# Editing an antibody Fv against a Microbacteriaceae thioesterase

The target is a thioesterase from Microbacteriaceae: MTIERVVEVALRWGDSDSFAHVNNVVFFRLLEEARARVIPNEGPGSTLLKNGLVVAEQQLKYTAPLHYRLEPISVGMSVDHLGGSSFRLAARVFDAHTDVVFAEGFVSLVAYDFATAAPRKLTADERQWLSS

The starting Fv, with its heavy (H:) and light (L:) chains each numbered sequentially: VH: QVQLVQSGAEVKKPGASVKVSCKASGYTFTDLSIHWVRQAPGQGLEWMGYINPLYDYTKYAQNFQDRVTMTRDTSISTAYMELSRLRSDDTAVYYCARNPGRFLVGKVFGYWGQGTTVTVSS VL: DIVMSQSPSSLSASVGDRVTITCKSSQSLYFKLHKRNRLAWYQQKPGKSPKLLIYWADTLQSGVPDRFSGSGSGTDFTLTISSLQPEDFATYYCQQDKRLITFGQGTKLEIK

Computed backbone of the complex, before any changes:
């Protein structure tokens, strides 16, 4: 498991139900937004997005209720499995000030060639970034 | 190389407002929050608040809550701190600052602007 | 708010001395989720911006000489300079970031 990378992600007013409880499906949007900010747009590993990725599996365990608020929440991600054409991001959604964890789980990603509609091998640079 | 470059010194009268700018370069401006810290002559450091430029979210220290406004213009990678209803004890050097790295949990300041002296006198 | 208290307010020492500066917080700075104390140390020379030395109580910032070290946990923290150099004349501040941000009042280090 690599070092956890933490980003702040904002909630939207529409993310909550009539009791101000954040809907469980919204947590997958929070993971998607965090993933987009953690995976680099330039330098080593930037080809992960350019060359193609697809989500193969996501799992979350909800461990405390999250209520709507203006203050962004924290999302932490680390690589906990690295294969030839795939990797897995361990993820958790938490409040960095109170130590409360709202959800934890993972996202499994497959390197994918959209032109051939098939999995592709991770490049050496992609693997180096994923191992760092 | 990360740089935070601040606007020049200001002299103001009590009751006026001041707006200090902090232009960021060497990184993607929306990746990290900009914090504002001041230091009165001969005194320690006092945190004023921060802005998250991606979401335009602000959090202010309680003693500045009703007088400070932090804004940003992402098109020119610039954060602003405006302090209103100035008093003589607002005379200080005002700094902008950010975290040393974009993924670090915590609010610690690895990069600082050069400081902007604001003098409030009648 | 978490109150940060430093001691001493000032001290004088000679080149080569071992120097310690202490910082106490009114509440524990321990962050269970990452098993870290939310405390940083800064050096500030006259007319200059502060410089980060230590974060998470004991982690040395990149580019900082290894004669600087941090220790402590919970509410009690120490900055140590193992062999004082002439360029270490400065004021030192501790800072917490567990609940908003507050700084200690500073410790002025004078070189004899």
């Amino acid at each position: 498991m690599t070092i956890e990378r933490v980003v702040e992600v904002a909630l939207r007013w529409g993310d909550s139900d009539s009791f101000a409880h954040v809907n469980n499906v919204v947590f997958f949007r929070l993971l998607e937004e965090a993933r987009a900010r953690v995976i680099p747009n330039e330098g080593p590993g930037s080809t992960l997005l350019k060359n193609g990725l697809v989500v193969a599996e996501q799992q979350l365990k909800y461990t405390a209720p999250l209520h709507y608020r203006l203050e962004p929440i924290s999302v932490g991600m680390s690589v906990d499995h690295l294969g030839g054409s795939s990797f897995r991001l361990a993820a958790r959604v938490f409040d960095a000030h109170t130590d409360v964890v709202f959800a934890e789980g993972f996202v499994s990603l497959v390197a994918y060639d959209f032109a051939t509609a098939a999995p592709r091998k991770l490049t050496a640079d992609e693997r180096q970034w994923l191992s760092s | 190389q990360v740089q935070l470059v601040q606007s020049g010194a200001e002299v103001k009268k009590p009751g006026a407002s001041v707006k200090v700018s902090c232009k960021a370069s060497g990184y993607t401006f929306t990746d990290l929050s900009i914090h504002w810290v001041r230091q009165a002559p001969g005194q320690g450091l006092e945190w004023m608040g921060y802005i998250n430029p991606l979401y335009d979210y602000t959090k202010y220290a309680q003693n500045f809550q009703d007088r400070v406004t932090m804004t940003r213009d992402t098109s020119i990678s610039t954060a602003y701190m405006e302090l209103s209803r100035l008093r003589s004890d607002d005379t200080a050097v005002y700094y902008c600052a950010r975290n040393p790295g974009r993924f670090l949990v915590g609010k610690v300041f690895g990069y600082w602007g050069q400081g902007t002296t604001v003098t409030v006198s009648s | 708010d978490i109150v940060m208290s430093q001691s001493p307010s000032s001290l004088s020492a000679s080149v080569g001395d071992r120097v310690t500066i202490t910082c106490k917080s009114s509440q524990s700075l321990y962050f269970k989720l990452h098993k870290r104390n939310r405390l940083a140390w800064y050096q500030q020379k006259p007319g200059k911006s502060p410089k980060l030395l230590i974060y998470w109580a004991d982690t040395l910032q990149s580019g900082v000489p290894d004669r600087f070290s941090g220790s402590g946990s919970g509410t009690d923290f120490t900055l140590t300079i193992s062999s004082l150099q002439p360029e270490d004349f400065a004021t030192y501040y501790c800072q917490q970031d567990k609940r908003l941000i507050t700084f200690g009042q500073g410790t002025k280090l004078e070189i004899k």

Every structure and every change in binding here comes from computation, not from measurement.

## Candidate 1

Would the H:Y50D/L:F31N variant bind the target more strongly or more weakly? Far more weakly, by prediction. In the parent, here the starting design, H:Tyr50 only grazes target Glu71, while L:Phe31 rests against target Ala96 and Asp99. The variant cannot be placed reliably. An acid near Glu71 and the loss of an aromatic ring could each be responsible.

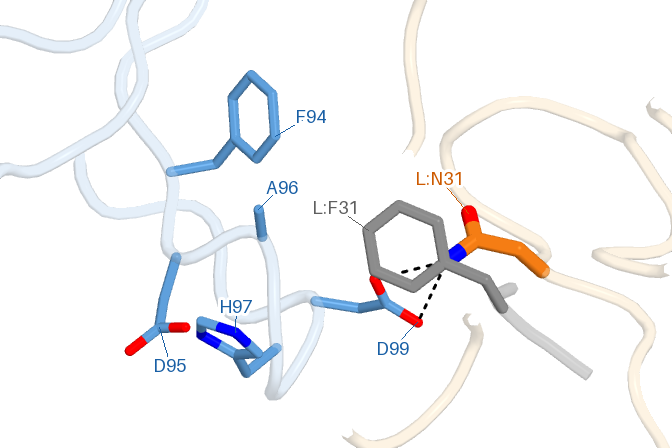
L:F31N, with the old side chain gray, the new one orange and target residues, including Ala96 and Asp99, blue. Dashes in these pictures mark polar contacts in a single prediction; some don't hold up in repeat predictions, and the text doesn't count them.

## Candidate 2

Does H:F103Y hurt binding? No, it is predicted to help, and this variant becomes the parent. Like phenylalanine, H:Tyr103 lies against target Arg5, Val7 and Val38 and pairs its backbone with that of Val6. It adds a hydrogen bond to the Val38 backbone, presumably through its hydroxyl. That seems to outweigh a backbone hydrogen bond lost between L:Lys98 and target His97.

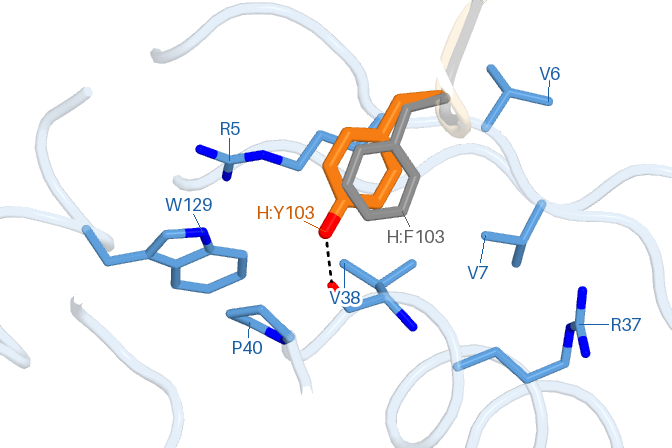
H:F103Y beside target Arg5, Val6, Val7 and Val38.

## Candidate 3

Say the binder carries H:R102H. Gain, loss, or no real change? A large predicted loss. H:Arg102, in CDR-H3, hydrogen-bonds to the backbone of target Arg37, and with histidine no dependable pose emerges. The shorter, mostly neutral ring probably cannot match arginine's reach and charge.

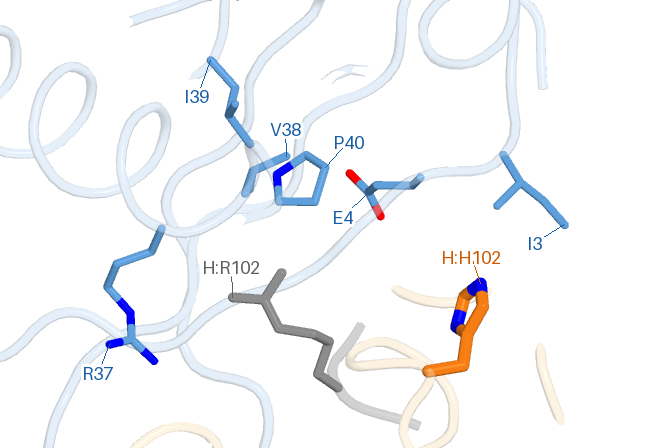
H:R102H laid onto the parent's pose, near target Arg37 and Val38.

## Candidate 4

Would H:R102P/H:Y103F make a stronger or a weaker binder? Much weaker, the prediction suggests. The variant's placement is uncertain, but proline has no donor for the bond to target Arg37, and phenylalanine lacks the hydroxyl for target Val38. Proline may also distort the loop, though the two edits are not separated here.

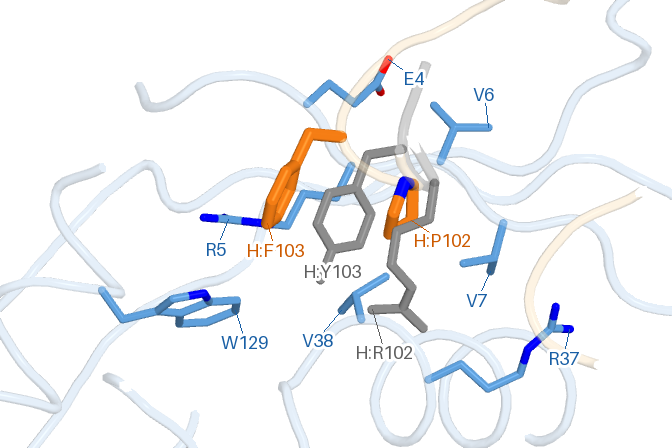
H:R102P/H:Y103F with target Val6, Arg37 and Val38.

## Candidate 5

Does H:R102P/L:Q61E hurt binding? Yes, predicted binding falls sharply, and no convincing complex forms. L:Gln61 has no lasting contact with the target in the parent, so suspicion falls on replacing H:Arg102 and its bond to target Arg37. A cost from the added acid cannot be excluded.

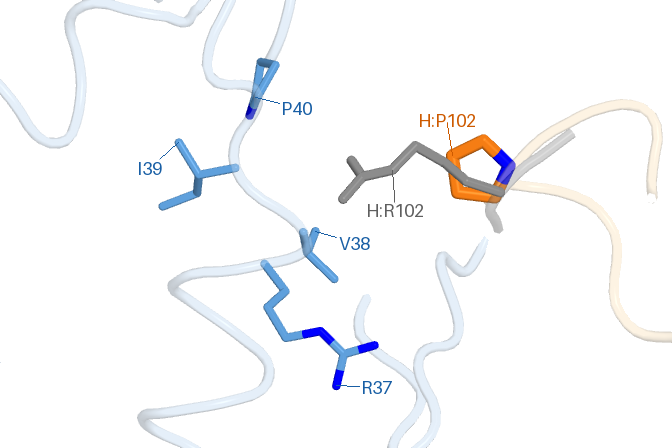
H:R102P next to target Arg37, Val38, Ile39 and Pro40.

## Candidate 6

Suppose H:S33N/H:L54Y goes into the binder. Gain, loss, or no real change? A computed gain, and both edits carry forward. H:Ser33 has no steady partner, whereas the longer H:Asn33 hydrogen-bonds to target Glu8. H:Tyr54 leans on target Arg37 as leucine does, but offers an aromatic face, which generally suits arginine's flat, charged end. Arg37 also gains packing from H:Tyr55 and a backbone hydrogen bond from H:Thr30. Either edit, or both, may supply the benefit.

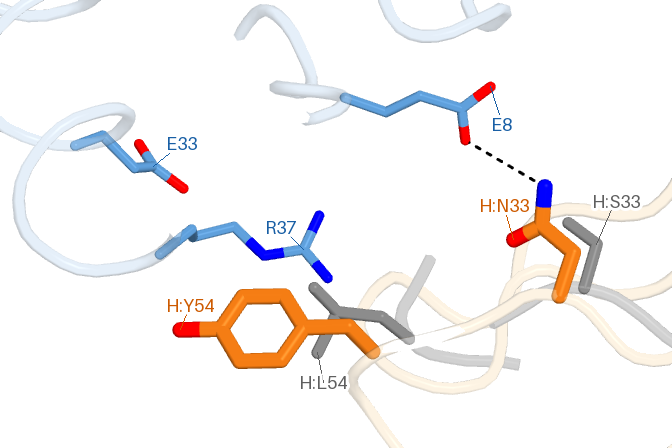
H:S33N/H:L54Y with target Glu8, Glu33 and Arg37.

## Candidate 7

Is H:R102Q/H:G106I stronger or weaker than the parent? Far weaker, as modelled. H:Gln102 trades the bond to target Arg37 for a backbone pairing with target Val6. H:Ile106, like glycine, makes no stable contact, although neighbouring H:Val105 now meets target Val6 and Phe94. Meanwhile H:Thr30 loses its bond to Arg37 and H:Tyr55 its packing there, so a loosened hold on Arg37 plausibly outweighs the new contacts.

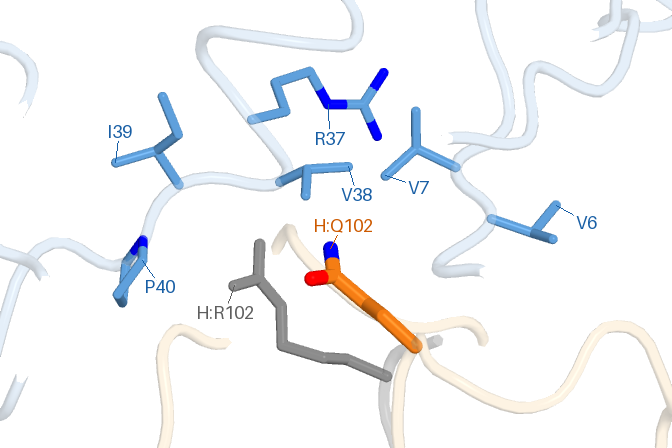
H:R102Q near target Val6, Arg37 and Val38.

## Candidate 8

Does H:N52Y harm binding? Yes, the predicted harm is severe. H:Asn52, in CDR-H2, hydrogen-bonds to target Glu8, and the tyrosine variant finds no trustworthy pose. A bulky ring probably does not fit where the small amide makes that bond.

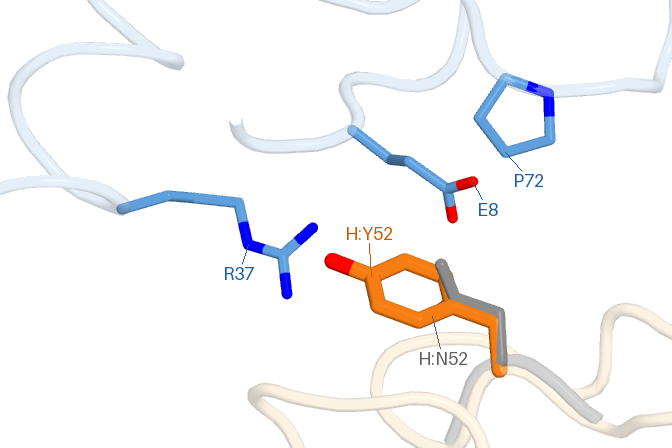
H:N52Y overlaid on the parent's pose, with target Glu8, Arg37 and Pro72.

## Candidate 9

Say we introduce H:N52V/L:F31Y. Does binding rise, fall or hold? It is predicted to fall steeply, with the pose left unresolved. Valine's side chain cannot replace the hydrogen bond from H:Asn52 to target Glu8. L:Phe31 sits against target Ala96, His97 and Asp99, where an added hydroxyl might crowd. The lost amide fits the previous result, but neither edit is isolated.

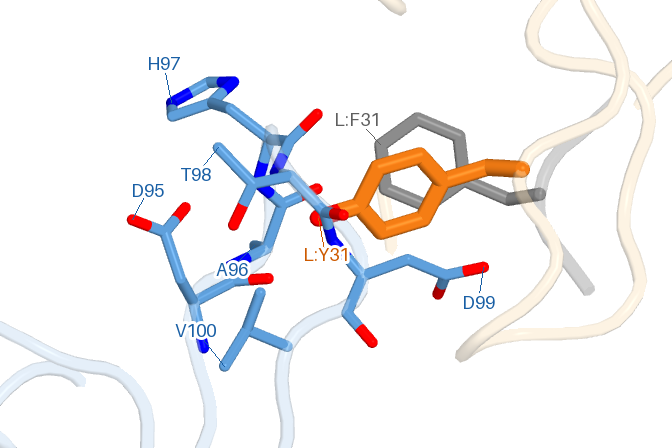
L:F31Y laid onto the parent's pose, beside target Ala96, His97 and Asp99.

## Candidate 10

Would H:R102K/L:L33Y strengthen or weaken binding? It is expected to weaken it greatly. H:Lys102 keeps the bond to the backbone of target Arg37. L:Tyr33 retains leucine's packing with target Arg92 and Val101 and its backbone bond to Asp99, but no longer nestles against Phe94 or Asp99. L:His34 loses its bonds to target Glu4 and Arg92, and H:Tyr55 its packing on Arg37. The larger ring may unsettle CDR-L1, or lysine may be an incomplete substitute for arginine.

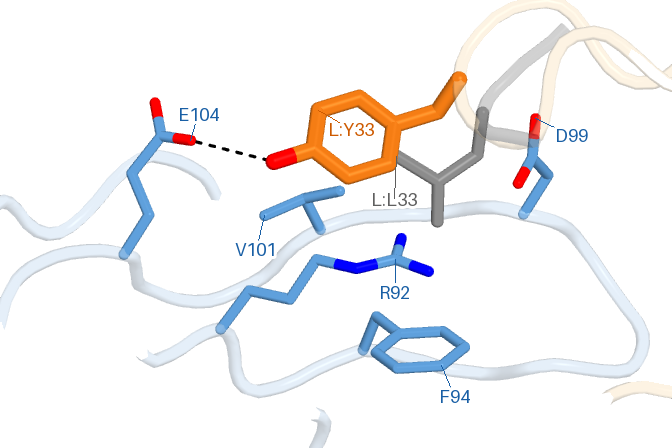
L:L33Y among target Arg92, Phe94, Asp99 and Val101.

## Candidate 11

Does H:Y103M/L:H34E hurt binding? Yes, badly, according to the prediction, which gives no reliable arrangement. Methionine lacks the ring and hydroxyl that H:Tyr103 brings to target Val38. L:His34 bonds to target Glu4 and Arg92 and touches Phe94, and a glutamate there might repel Glu4. Both edits could contribute.

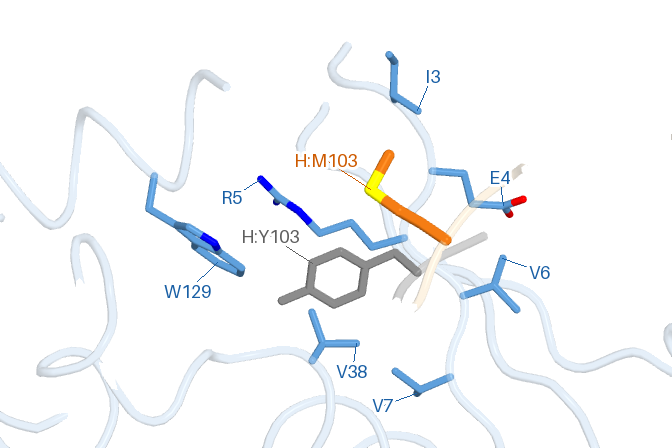
H:Y103M overlaid on the parent's pose, near target Arg5, Val7 and Val38.

## Candidate 12

Say the binder takes on H:G101D/H:G106I. Gain, loss, or no real change? A predicted gain, making this the new parent. Neither position steadily touches the target before or after, so the effect looks indirect. H:Arg102 adds a bond to the backbone of target Val38, and H:Val105 settles against target Val6 and Phe94, while L:His34 lets go of Arg92 and Phe94.

Replacing two flexible glycines may steady CDR-H3. The H:Val105 contacts also accompany H:G106I in candidate 7, which hints that isoleucine promotes them and that H:R102Q drives that earlier loss.

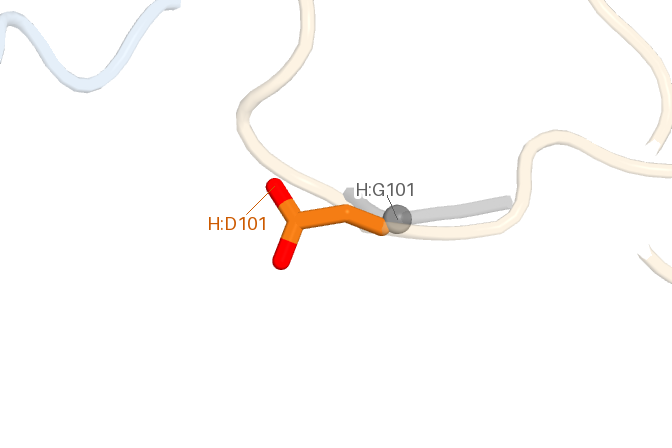
H:G101D, with no target residue close enough to draw.

## Candidate 13

Would H:Y103Q be a stronger or a weaker binder? Much weaker in the model, with no well-defined pose. Glutamine can form hydrogen bonds, but lacks the broad ring that H:Tyr103 sets against target Arg5, Val7 and Val38. Polarity alone appears insufficient here.

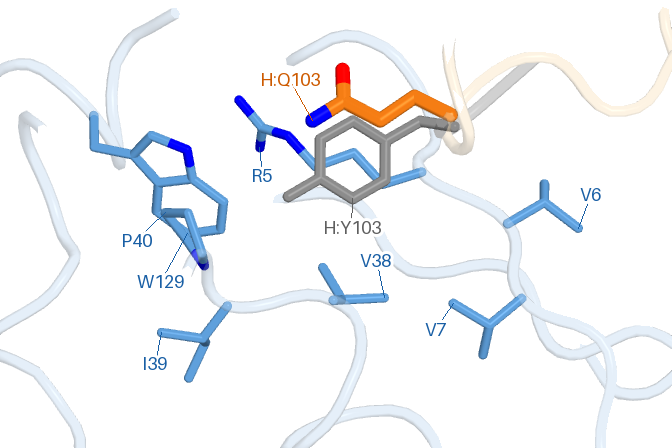
H:Y103Q beside target Arg5, Val7 and Val38.

## Candidate 14

Does H:N33S/H:Y103F hurt binding? Yes, it lowers predicted binding. H:Ser33 merely brushes target Glu8, to which asparagine bonds. H:Phe103 preserves the ring packing and the pairing with target Val6 but loses the bond to Val38. H:Arg102 also loses its Val38 bond, and target Arg37 exchanges a bond with H:Thr30 for one with H:Tyr55. Undoing these two earlier edits together suggests that at least one of their hydrogen bonds matters.

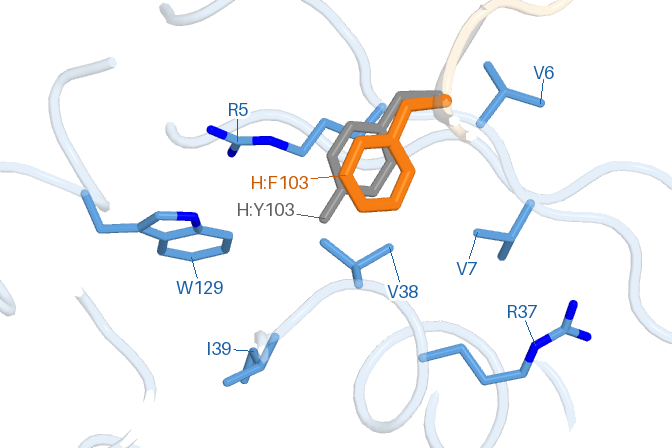
H:Y103F with target Arg5, Val6, Val7 and Val38.

## Candidate 15

Suppose we make H:N33Q/L:K98T. Gain, loss, or no real change? No real change is predicted, so the parent stays. H:Gln33 maintains the hydrogen bond to target Glu8, suggesting that either amide serves. L:Thr98 makes a backbone hydrogen bond to target His97, which lysine only skims, but this brings no evident net benefit.

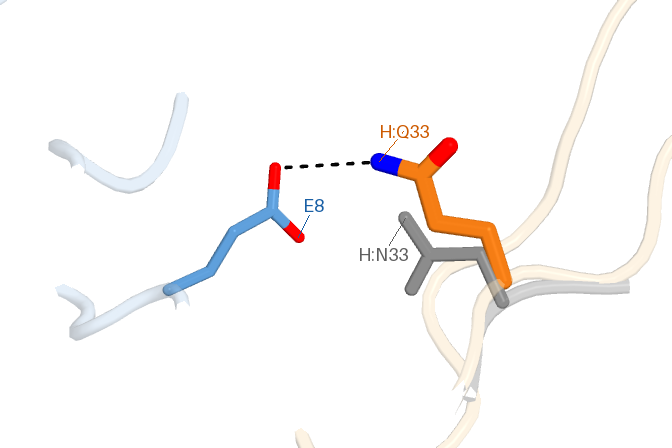
H:N33Q next to target Glu8.

## Which design comes out best, and what does this target want?

Candidate 12 is the best overall. It carries H:S33N/H:L54Y/H:G101D/H:F103Y/H:G106I, has a confidently modelled interface, and is predicted to bind far better than the start.

Its sequence: VH: QVQLVQSGAEVKKPGASVKVSCKASGYTFTDLNIHWVRQAPGQGLEWMGYINPYYDYTKYAQNFQDRVTMTRDTSISTAYMELSRLRSDDTAVYYCARNPDRYLVIKVFGYWGQGTTVTVSS VL: DIVMSQSPSSLSASVGDRVTITCKSSQSLYFKLHKRNRLAWYQQKPGKSPKLLIYWADTLQSGVPDRFSGSGSGTDFTLTISSLQPEDFATYYCQQDKRLITFGQGTKLEIK

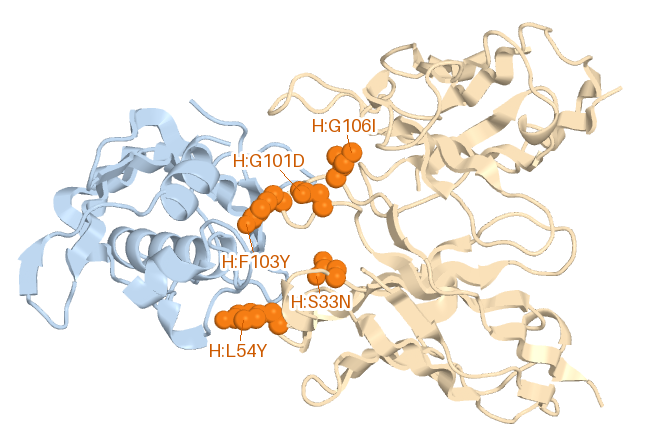
The final complex, with the target pale blue, the binder pale orange and side chains that differ from the start as orange spheres.

The predictions favor a CDR-H3 that bonds to the target's backbone at Arg37 and Val38, using arginine at H:102 and tyrosine at H:103, where ring and hydroxyl both seem to count. Alongside them, H:Asp101 and H:Ile106 help as a pair, perhaps by shaping the loop.

Target Glu8 is best served by H:Asn52 and an amide at H:33, beside a salt bridge from H:Lys107. H:Tyr54 and H:Tyr55 cover target Arg37, and H:Tyr57 covers Leu70 to Pro72. In the light chain, the predictions favor keeping hydrophobic L:Phe31 and L:Leu33 against the target's Phe94 to Val101 stretch and L:His34 by Glu4, though these three are changed only in paired edits.

They disfavor replacing H:Arg102, removing the ring at H:103, or putting a bulky or nonpolar side chain at H:52.